Mutational analysis of a nanobody designed against a Paenibacillus DUF1934 domain-containing protein

The target is a DUF1934 domain-containing protein from Paenibacillus: MNEKRRVLIALESKQDGGAKTVQTFRGQFYPKDRSVYVRYDEDDELHGTVRTLLRWTPGELSLTRRGGVESEQTFAAGSRRPGRYRSPHLSFPLETETTELTAEQGGCGLPLTLQWSYTLHIGQQESSRFQLRLHIREDNS

The starting nanobody, numbered sequentially along the chain, is: QVQLVESGGGLVQPGRSLRLSCAASGYIFSFDEMAWYRQAPGKQRELVASIFDGVYKAYADSVKGRFTISRDNGKNTVYLQMNSLKPEDTAVYYCNVPNRDYWGQGTQVTVSS

This is the structural model for those sequences.
């Protein structure tokens, strides 16, 4: 249960009640002690410019993006957590206020489905609201 | 697939204004930051303005106070309002996300007497 496994990842996202978007990725799944780590590149069509590391434990999810853009976001239900965003043009702190974080996980660690909803806070202003669903399953191809 | 389409360019006299639009379609997980770039003949492409989520904005020094970047709430459209245009603003203008290697056709802006 602690060996790397190849996975297919489907990410559904919705911003401010708008249209749902769906993206798919290939990645790697790493179970380690009390945590799950998933790594994937976000942008196969754009020459793989950003790598995402997802860390999940019951009650807490973090996303770390590295490459041409970098960010750190932490999600925990009922909590407002600090994070940051950086690109070649902008760098600033942000916060994520998470209302829901739920998970369903198979007996061997996969499939794993994560769902969470949060409000993004930037500076002292306003927010976009996001609803996300991440489905991770073994890549048997 | 991600498609970004620029429009609104044209030929104008110095001191006039133009408004460029960037329409986005497809699946864009990193749509949180969008930027306008420009490239004049024989020069390197340069940042003009950038916007994150309608809130954080950055501008090249050469356009500060004259250009304004904005984003429609709930829409996949980013705008560049260009006031007090100068001949040195003549370029093809592109919209893109940071660090993306693909570039569309852009929209030509020509500022000439």
């Amino acid at each position: 249960m602690n060996e790397k496994r190849r996975v297919l990842i489907a990410l559904e996202s919705k911003q401010d009640g708008g249209a749902k978007t769906v993206q798919t990725f290939r990645g790697q799944f790493y179970p380690k002690d009390r945590s799950v780590y998933v790594r994937y590149d976000e942008d196969d069509e754009l020459h793989g410019t950003v790598r995402t590391l997802l860390r999940w434990t019951p009650g807490e999810l973090s996303l770390t993006r590295r490459g041409g853009v970098e960010s750190e976001q932490t999600f925990a239900a009922g909590s407002r957590r600090p994070g940051r965003y950086r690109s070649p043009h902008l760098s600033f702190p942000l916060e994520t206020e998470t209302t829901e974080l739920t998970a369903e996980q198979g007996g061997c660690g996969l499939p794993l489905t994560l769902q969470w909803s949060y409000t993004l806070h930037i500076g002292q202003q306003e927010s976009s609201r996001f609803q996300l669903r991440l489905h991770i399953r073994e890549d048997n191809s | 697939q991600v498609q970004l389409v620029e429009s609104g360019g044209g030929l104008v006299q110095p001191g006039r204004s133009l408004r460029l639009s960037c329409a986005a379609s497809g699946y864009i997980f990193s749509f949180d930051e969008m930027a306008w770039y420009r490239q004049a003949p024989g020069k390197q492409r340069e940042l003009v303005a950038s916007i994150f989520d309608g809130v954080y904005k950055a501008y090249a020094d050469s356009v500060k106070g004259r250009f304004t970047i904005s984003r429609d709430n709930g829409k996949n459209t980013v705008y560049l309002q260009m006031n007090s245009l100068k001949p040195e603003d003549t370029a093809v203008y592109y919209c893109n996300v940071p660090n993306r290697d693909y570039w569309g056709q852009g929209t030509q802006v020509t500022v000439s007497s």

All structures and outcomes described here are computational predictions that have not been tested experimentally.

The first variant changes the binder's F to Y at position 29 and E to D at position 33, in CDR1, and D to Y at position 53, in CDR2. Originally, F29 rests against target L11, Q23 and E42, E33 hydrogen-bonds to target Y85 and S87, and D53 contacts target I122 and S128. The variant scores far below the starting design, which remains the current lead. No reliable pose emerges, and the loss cannot be assigned to any one mutation.

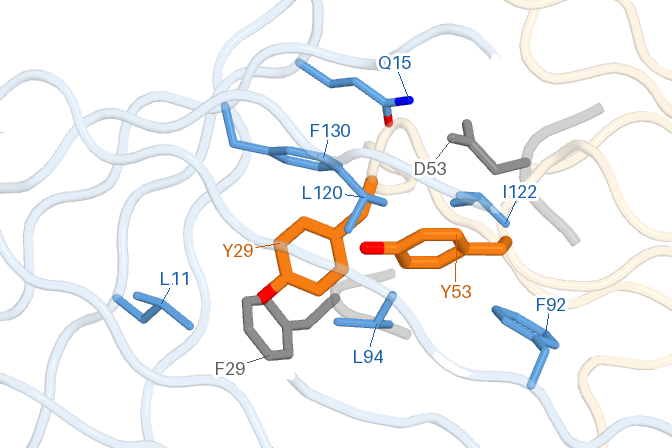
D to Y at position 53 and F to Y at position 29, overlaid on the earlier pose, with old side chains gray, new ones orange and target residues, including L11, I122 and F130, blue. Each close-up shows one of several predicted models, with close polar atoms joined by dashes; the description keeps to bonds found in a majority of the models.

The next variant combines F to I at position 52 and V to S at position 55, in CDR2, with N to F at position 99, in CDR3. Binder F52 lies against target Y85, F92 and I122, V55 against target I122, and N99 against target G68. The combination is predicted to be strongly deleterious. Its placement is uncertain, although the smaller CDR2 side chains may weaken hydrophobic packing.

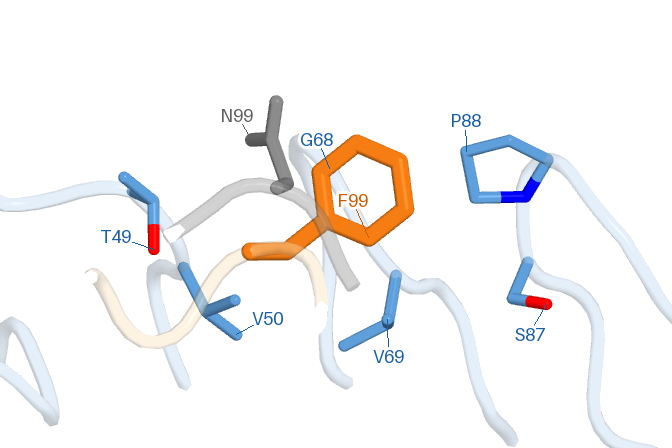
N to F at position 99, overlaid on the earlier pose near target V50, G68 and V69.

Mutating R to F at position 100 replaces a CDR3 residue that touches target L46. This variant scores below the current lead. F100 finds no consistent partner, suggesting that the ring adds hydrophobic surface without burying it. A new hydrogen bond from binder K75 to target S128 apparently does not compensate.

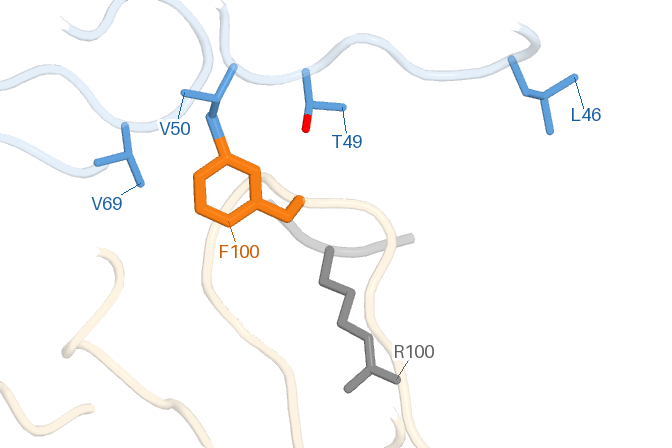
R to F at position 100, with target L46, V50 and V69.

Another variant introduces F to P at position 31, P to I at position 98 and D to N at position 101. Binder F31, in CDR1, has no persistent contact, while in CDR3, P98 meets target S87 and H89 and D101 meets target H47. Together the mutations are predicted to be beneficial, and all are carried forward. The pose shifts: P31 settles against target L120 and F130, I98 grazes target H47, V69, Y85, S87 and H89, and N101 brushes target D43 and D44. Binder I28 replaces Y27 against target T21, and framework Y37 gains a hydrogen bond to target H47. The new proline contacts or the removal of a negative charge near target aspartates could explain the gain, but neither is tested alone.

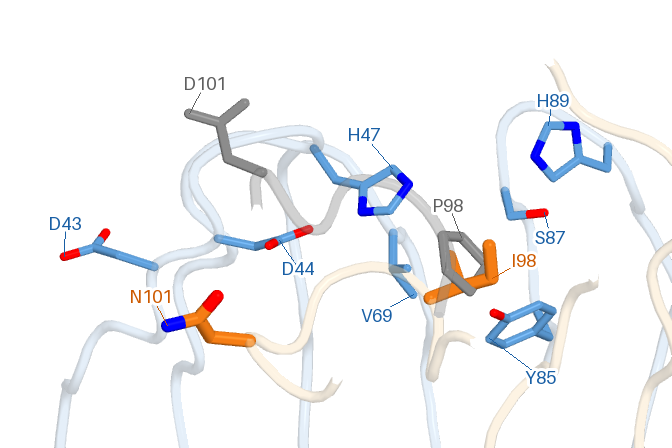
P to I at position 98 and D to N at position 101, with target D43, D44, H47 and H89.

Binder E33, which hydrogen-bonds to target Y85 and S87 and leans on target L90, is next changed alone, by E to W at position 33. The result scores far below the current lead and has no dependable pose. A bulky indole probably cannot replace a carboxylate that accepts hydrogen bonds from the target's hydroxyl groups.

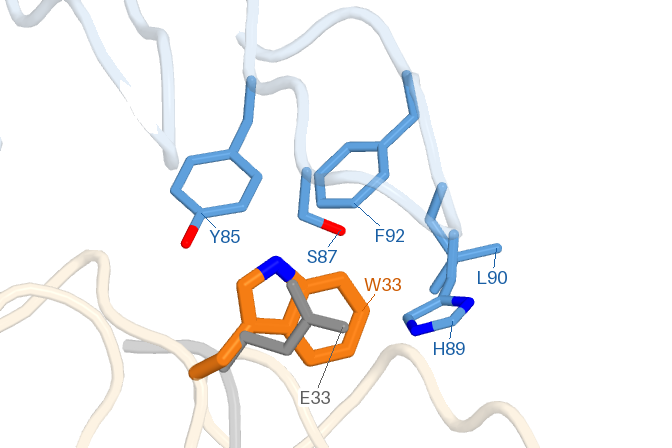
E to W at position 33, with target Y85, S87 and L90.

The mutation D to G at position 53 removes a CDR2 side chain that touches target I122 and now lies near target E126. It scores above the current lead and is retained. G53 only grazes target E126, but the backbone of binder G54 gains a hydrogen bond to that residue. Binder S50 regains contact with target H89, while binder V55 leaves target I122. Relief of repulsion between carboxylates probably lets the loop approach E126.

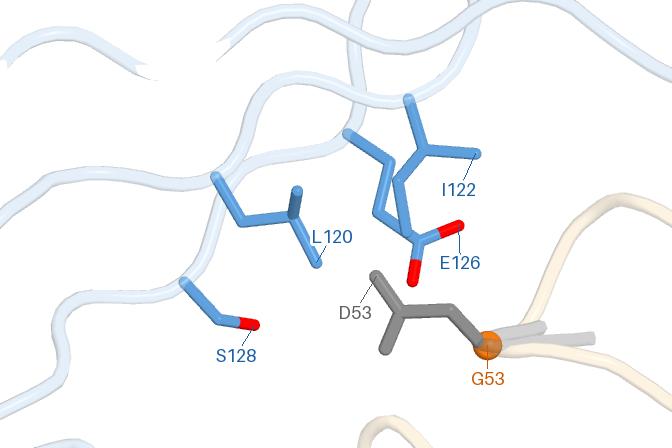
D to G at position 53, with target I122, E126 and S128.

On this background, a variant carries E to N at position 33, F to E at position 52 and N to Y at position 99. Binder E33 still bonds to target Y85 and S87, and F52 covers target Y85, F92 and I122. Binder N99 contacts target H47, V50 and V69, with a backbone hydrogen bond to H47. The predicted effect is strongly deleterious, and no pose is well defined. Shortening residue 33 and placing a charge on a hydrophobic patch are both plausible causes.

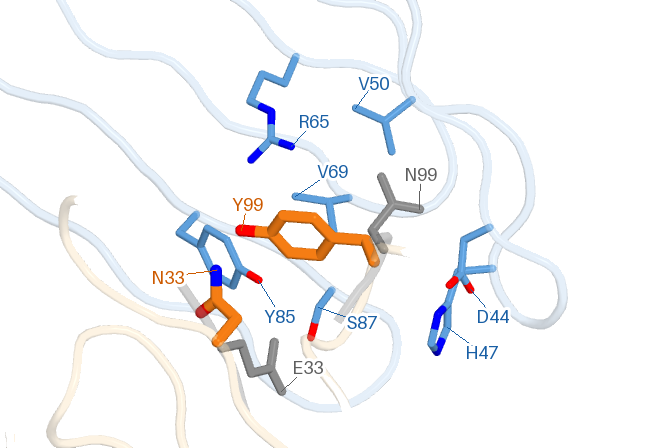
N to Y at position 99 and E to N at position 33, overlaid on the earlier pose near target H47, V69, Y85 and S87.

The following variant has F to W at position 52, V to L at position 55 and R to L at position 100. In the current lead, F52 occupies its hydrophobic patch, V55 contacts target E126, partly through a backbone hydrogen bond, and R100 forms a salt bridge with target E42 while lying near target R65. This set scores far below the current lead. W52 extends its contacts to target L94 and L120, L55 meets target I122, and L100 only skims target Q23, E42 and D44. The lost polar interactions may outweigh the added packing, or the larger ring may fit poorly.

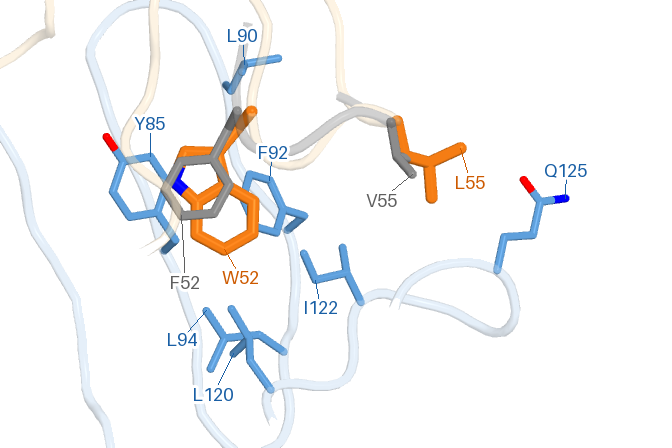
F to W at position 52 and V to L at position 55, with target Y85, F92, L120 and I122.

Next, E to V at position 33 accompanies G to A at position 54 and Y to N at position 56. Binder E33 bonds to target Y85 and S87, the G54 backbone bonds to target E126, and Y56 lies across target L90, F92 and I122. These mutations are predicted to be highly deleterious. The binder cannot be placed reliably, as with every other replacement of E33, which implicates that change without clearing the others.

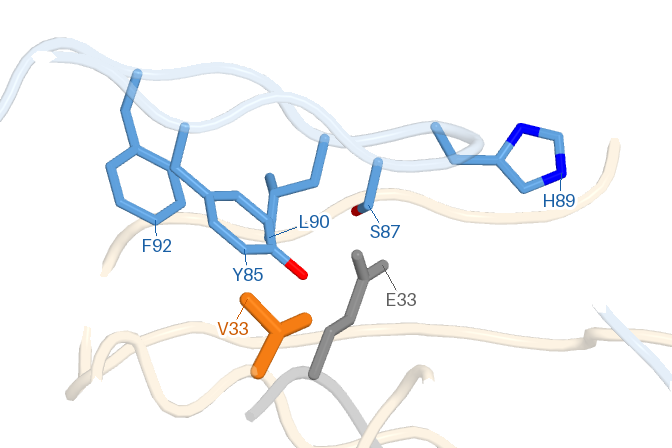
E to V at position 33, with target Y85, S87 and H89.

In CDR3, N to L at position 99 alters the residue facing target H47, V50 and V69. It is predicted to be neutral and is not retained. L99 contacts target V50, R65 and V69, and binder W103 gains a hydrogen bond to target E45. These gains may be offset by the loss of hydrogen bonds from binder positions 37 and 99 to target H47.

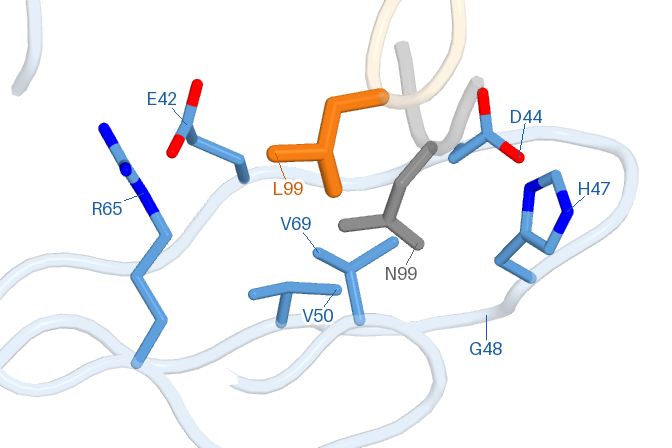
N to L at position 99, with target H47, V50, R65 and V69.

With G to N at position 53, a side chain returns where glycine lightly touches target E126. The variant scores level with the current lead, so glycine stays. Binder N53 and V55 both contact target I122, while the bond from binder G54 to target E126 disappears. Tolerance of asparagine suggests that the drawback of aspartate is its charge more than its size.

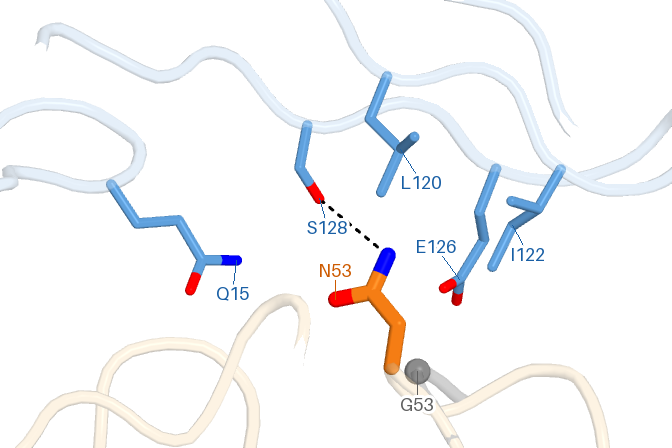
G to N at position 53, with target I122, E126 and S128.

In CDR1, G to F at position 26 enlarges a residue in marginal contact with target T21. The prediction is neutral, leaving the current lead unchanged. F26 makes no lasting contact and probably lies outside the interface.

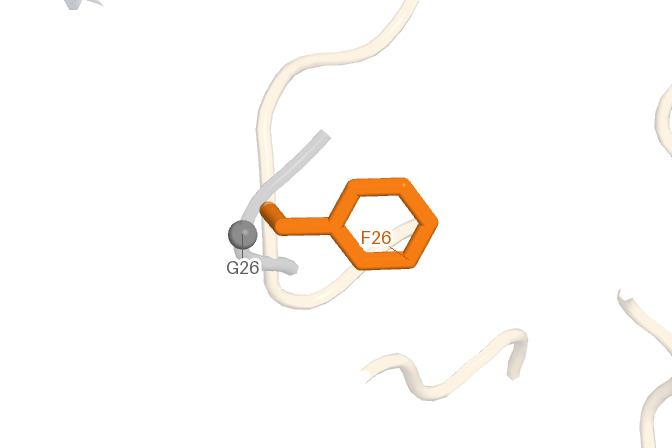
G to F at position 26, with no target residue near enough to be shown.

The mutation Y to Q at position 56 replaces the CDR2 ring that spans target L90, F92 and I122. It scores about the same as the current lead and is not adopted. Q56 loses target L90 but still reaches F92 and I122, so an aromatic ring appears dispensable here.

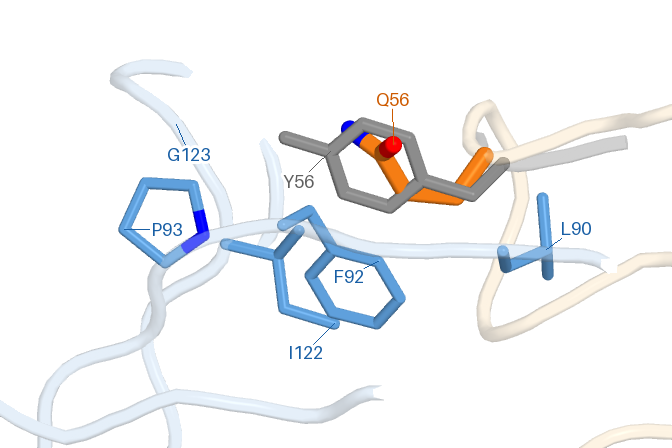
Y to Q at position 56, with target L90, F92 and I122.

Changing F to L at position 52 puts an aliphatic side chain in place of the ring against target Y85, F92 and I122. This variant scores far below the current lead. L52 keeps target Y85 and F92 but loses I122, and binder P31 moves from target F130 to Y85 and L94. Leucine seems to lack the broad, flat surface that this patch favors.

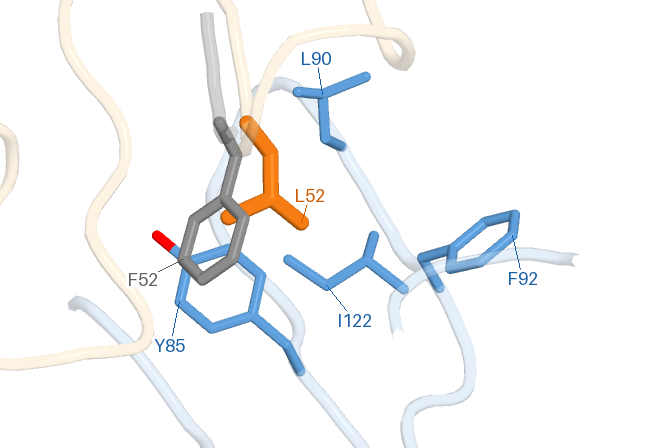
F to L at position 52, with target Y85, L90, F92 and I122.

The mutation N to G at position 99 deletes the side chain beside target H47, V50 and V69. It is predicted to be beneficial, and the variant becomes the current lead. The G99 backbone hydrogen-bonds to target R65. Binder Y102 and W103 gain hydrogen bonds to target Q23 and D44, respectively, and binder I28 reaches target K14. Glycine's small size and backbone freedom may let CDR3 settle in a way that asparagine and leucine do not.

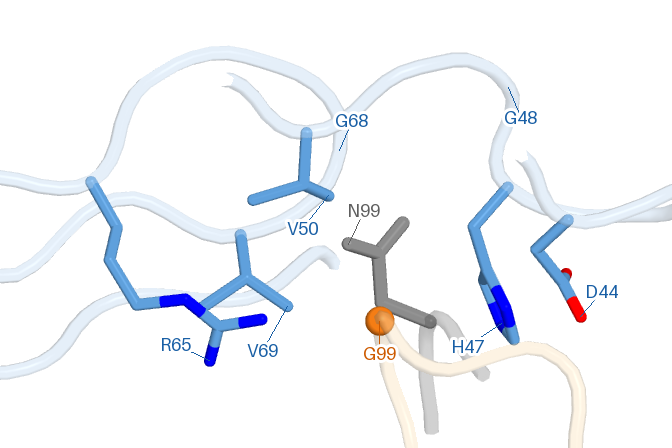
N to G at position 99, with target D44, H47 and R65.

With G99 in place, F to L at position 52 is tested again, removing the same ring from target Y85, F92 and I122. The variant scores below the current lead. L52 retains only target Y85, and although binder F29 gains target L11, L63 and L132, binder I28 loses target K14, A19 and T21. In both backgrounds, poorer packing at position 52 appears to disturb CDR1 as well.

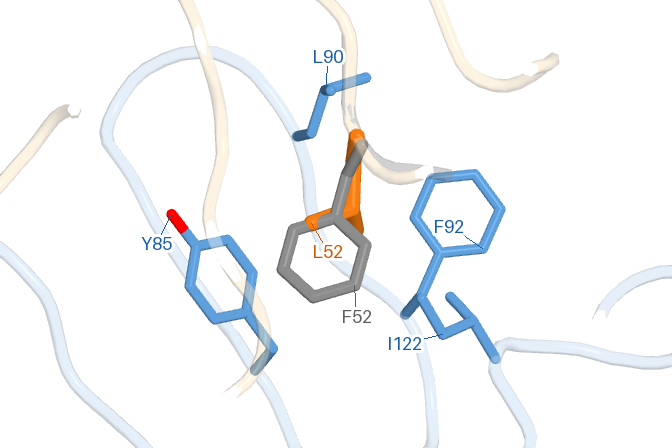
F to L at position 52 in the G99 background, with target Y85, F92 and I122.

The best design carries F to P at position 31, D to G at position 53, P to I at position 98, N to G at position 99 and D to N at position 101. It scores far above the starting design, and its interface is predicted with confidence.

Its sequence is: QVQLVESGGGLVQPGRSLRLSCAASGYIFSPDEMAWYRQAPGKQRELVASIFGGVYKAYADSVKGRFTISRDNGKNTVYLQMNSLKPEDTAVYYCNVIGRNYWGQGTQVTVSS

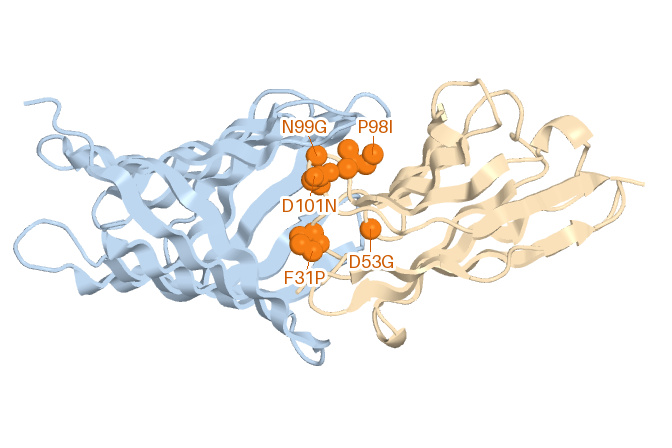
The final complex, with the target pale blue, the binder pale orange and side chains that differ from the start as orange spheres.

Against this target, the predictions favor a binder anchored by glutamate at position 33, hydrogen-bonded to target Y85 and S87, and phenylalanine at position 52, against target Y85, F92 and I122. Support comes from binder I28 along target A19 to T21, and from framework Y37 at target H47 and H89. They also favor an uncharged glycine or asparagine at position 53, near target E126, and glycine at position 99, beside target R65. Binder P31, I98 and N101 are supported only as a group, while position 56 accepts tyrosine or glutamine. The changes to avoid are replacing binder E33 or F52, placing an acidic residue at position 53 and, less certainly, substituting a hydrophobic residue for binder R100, which pairs with target E42 in the final model.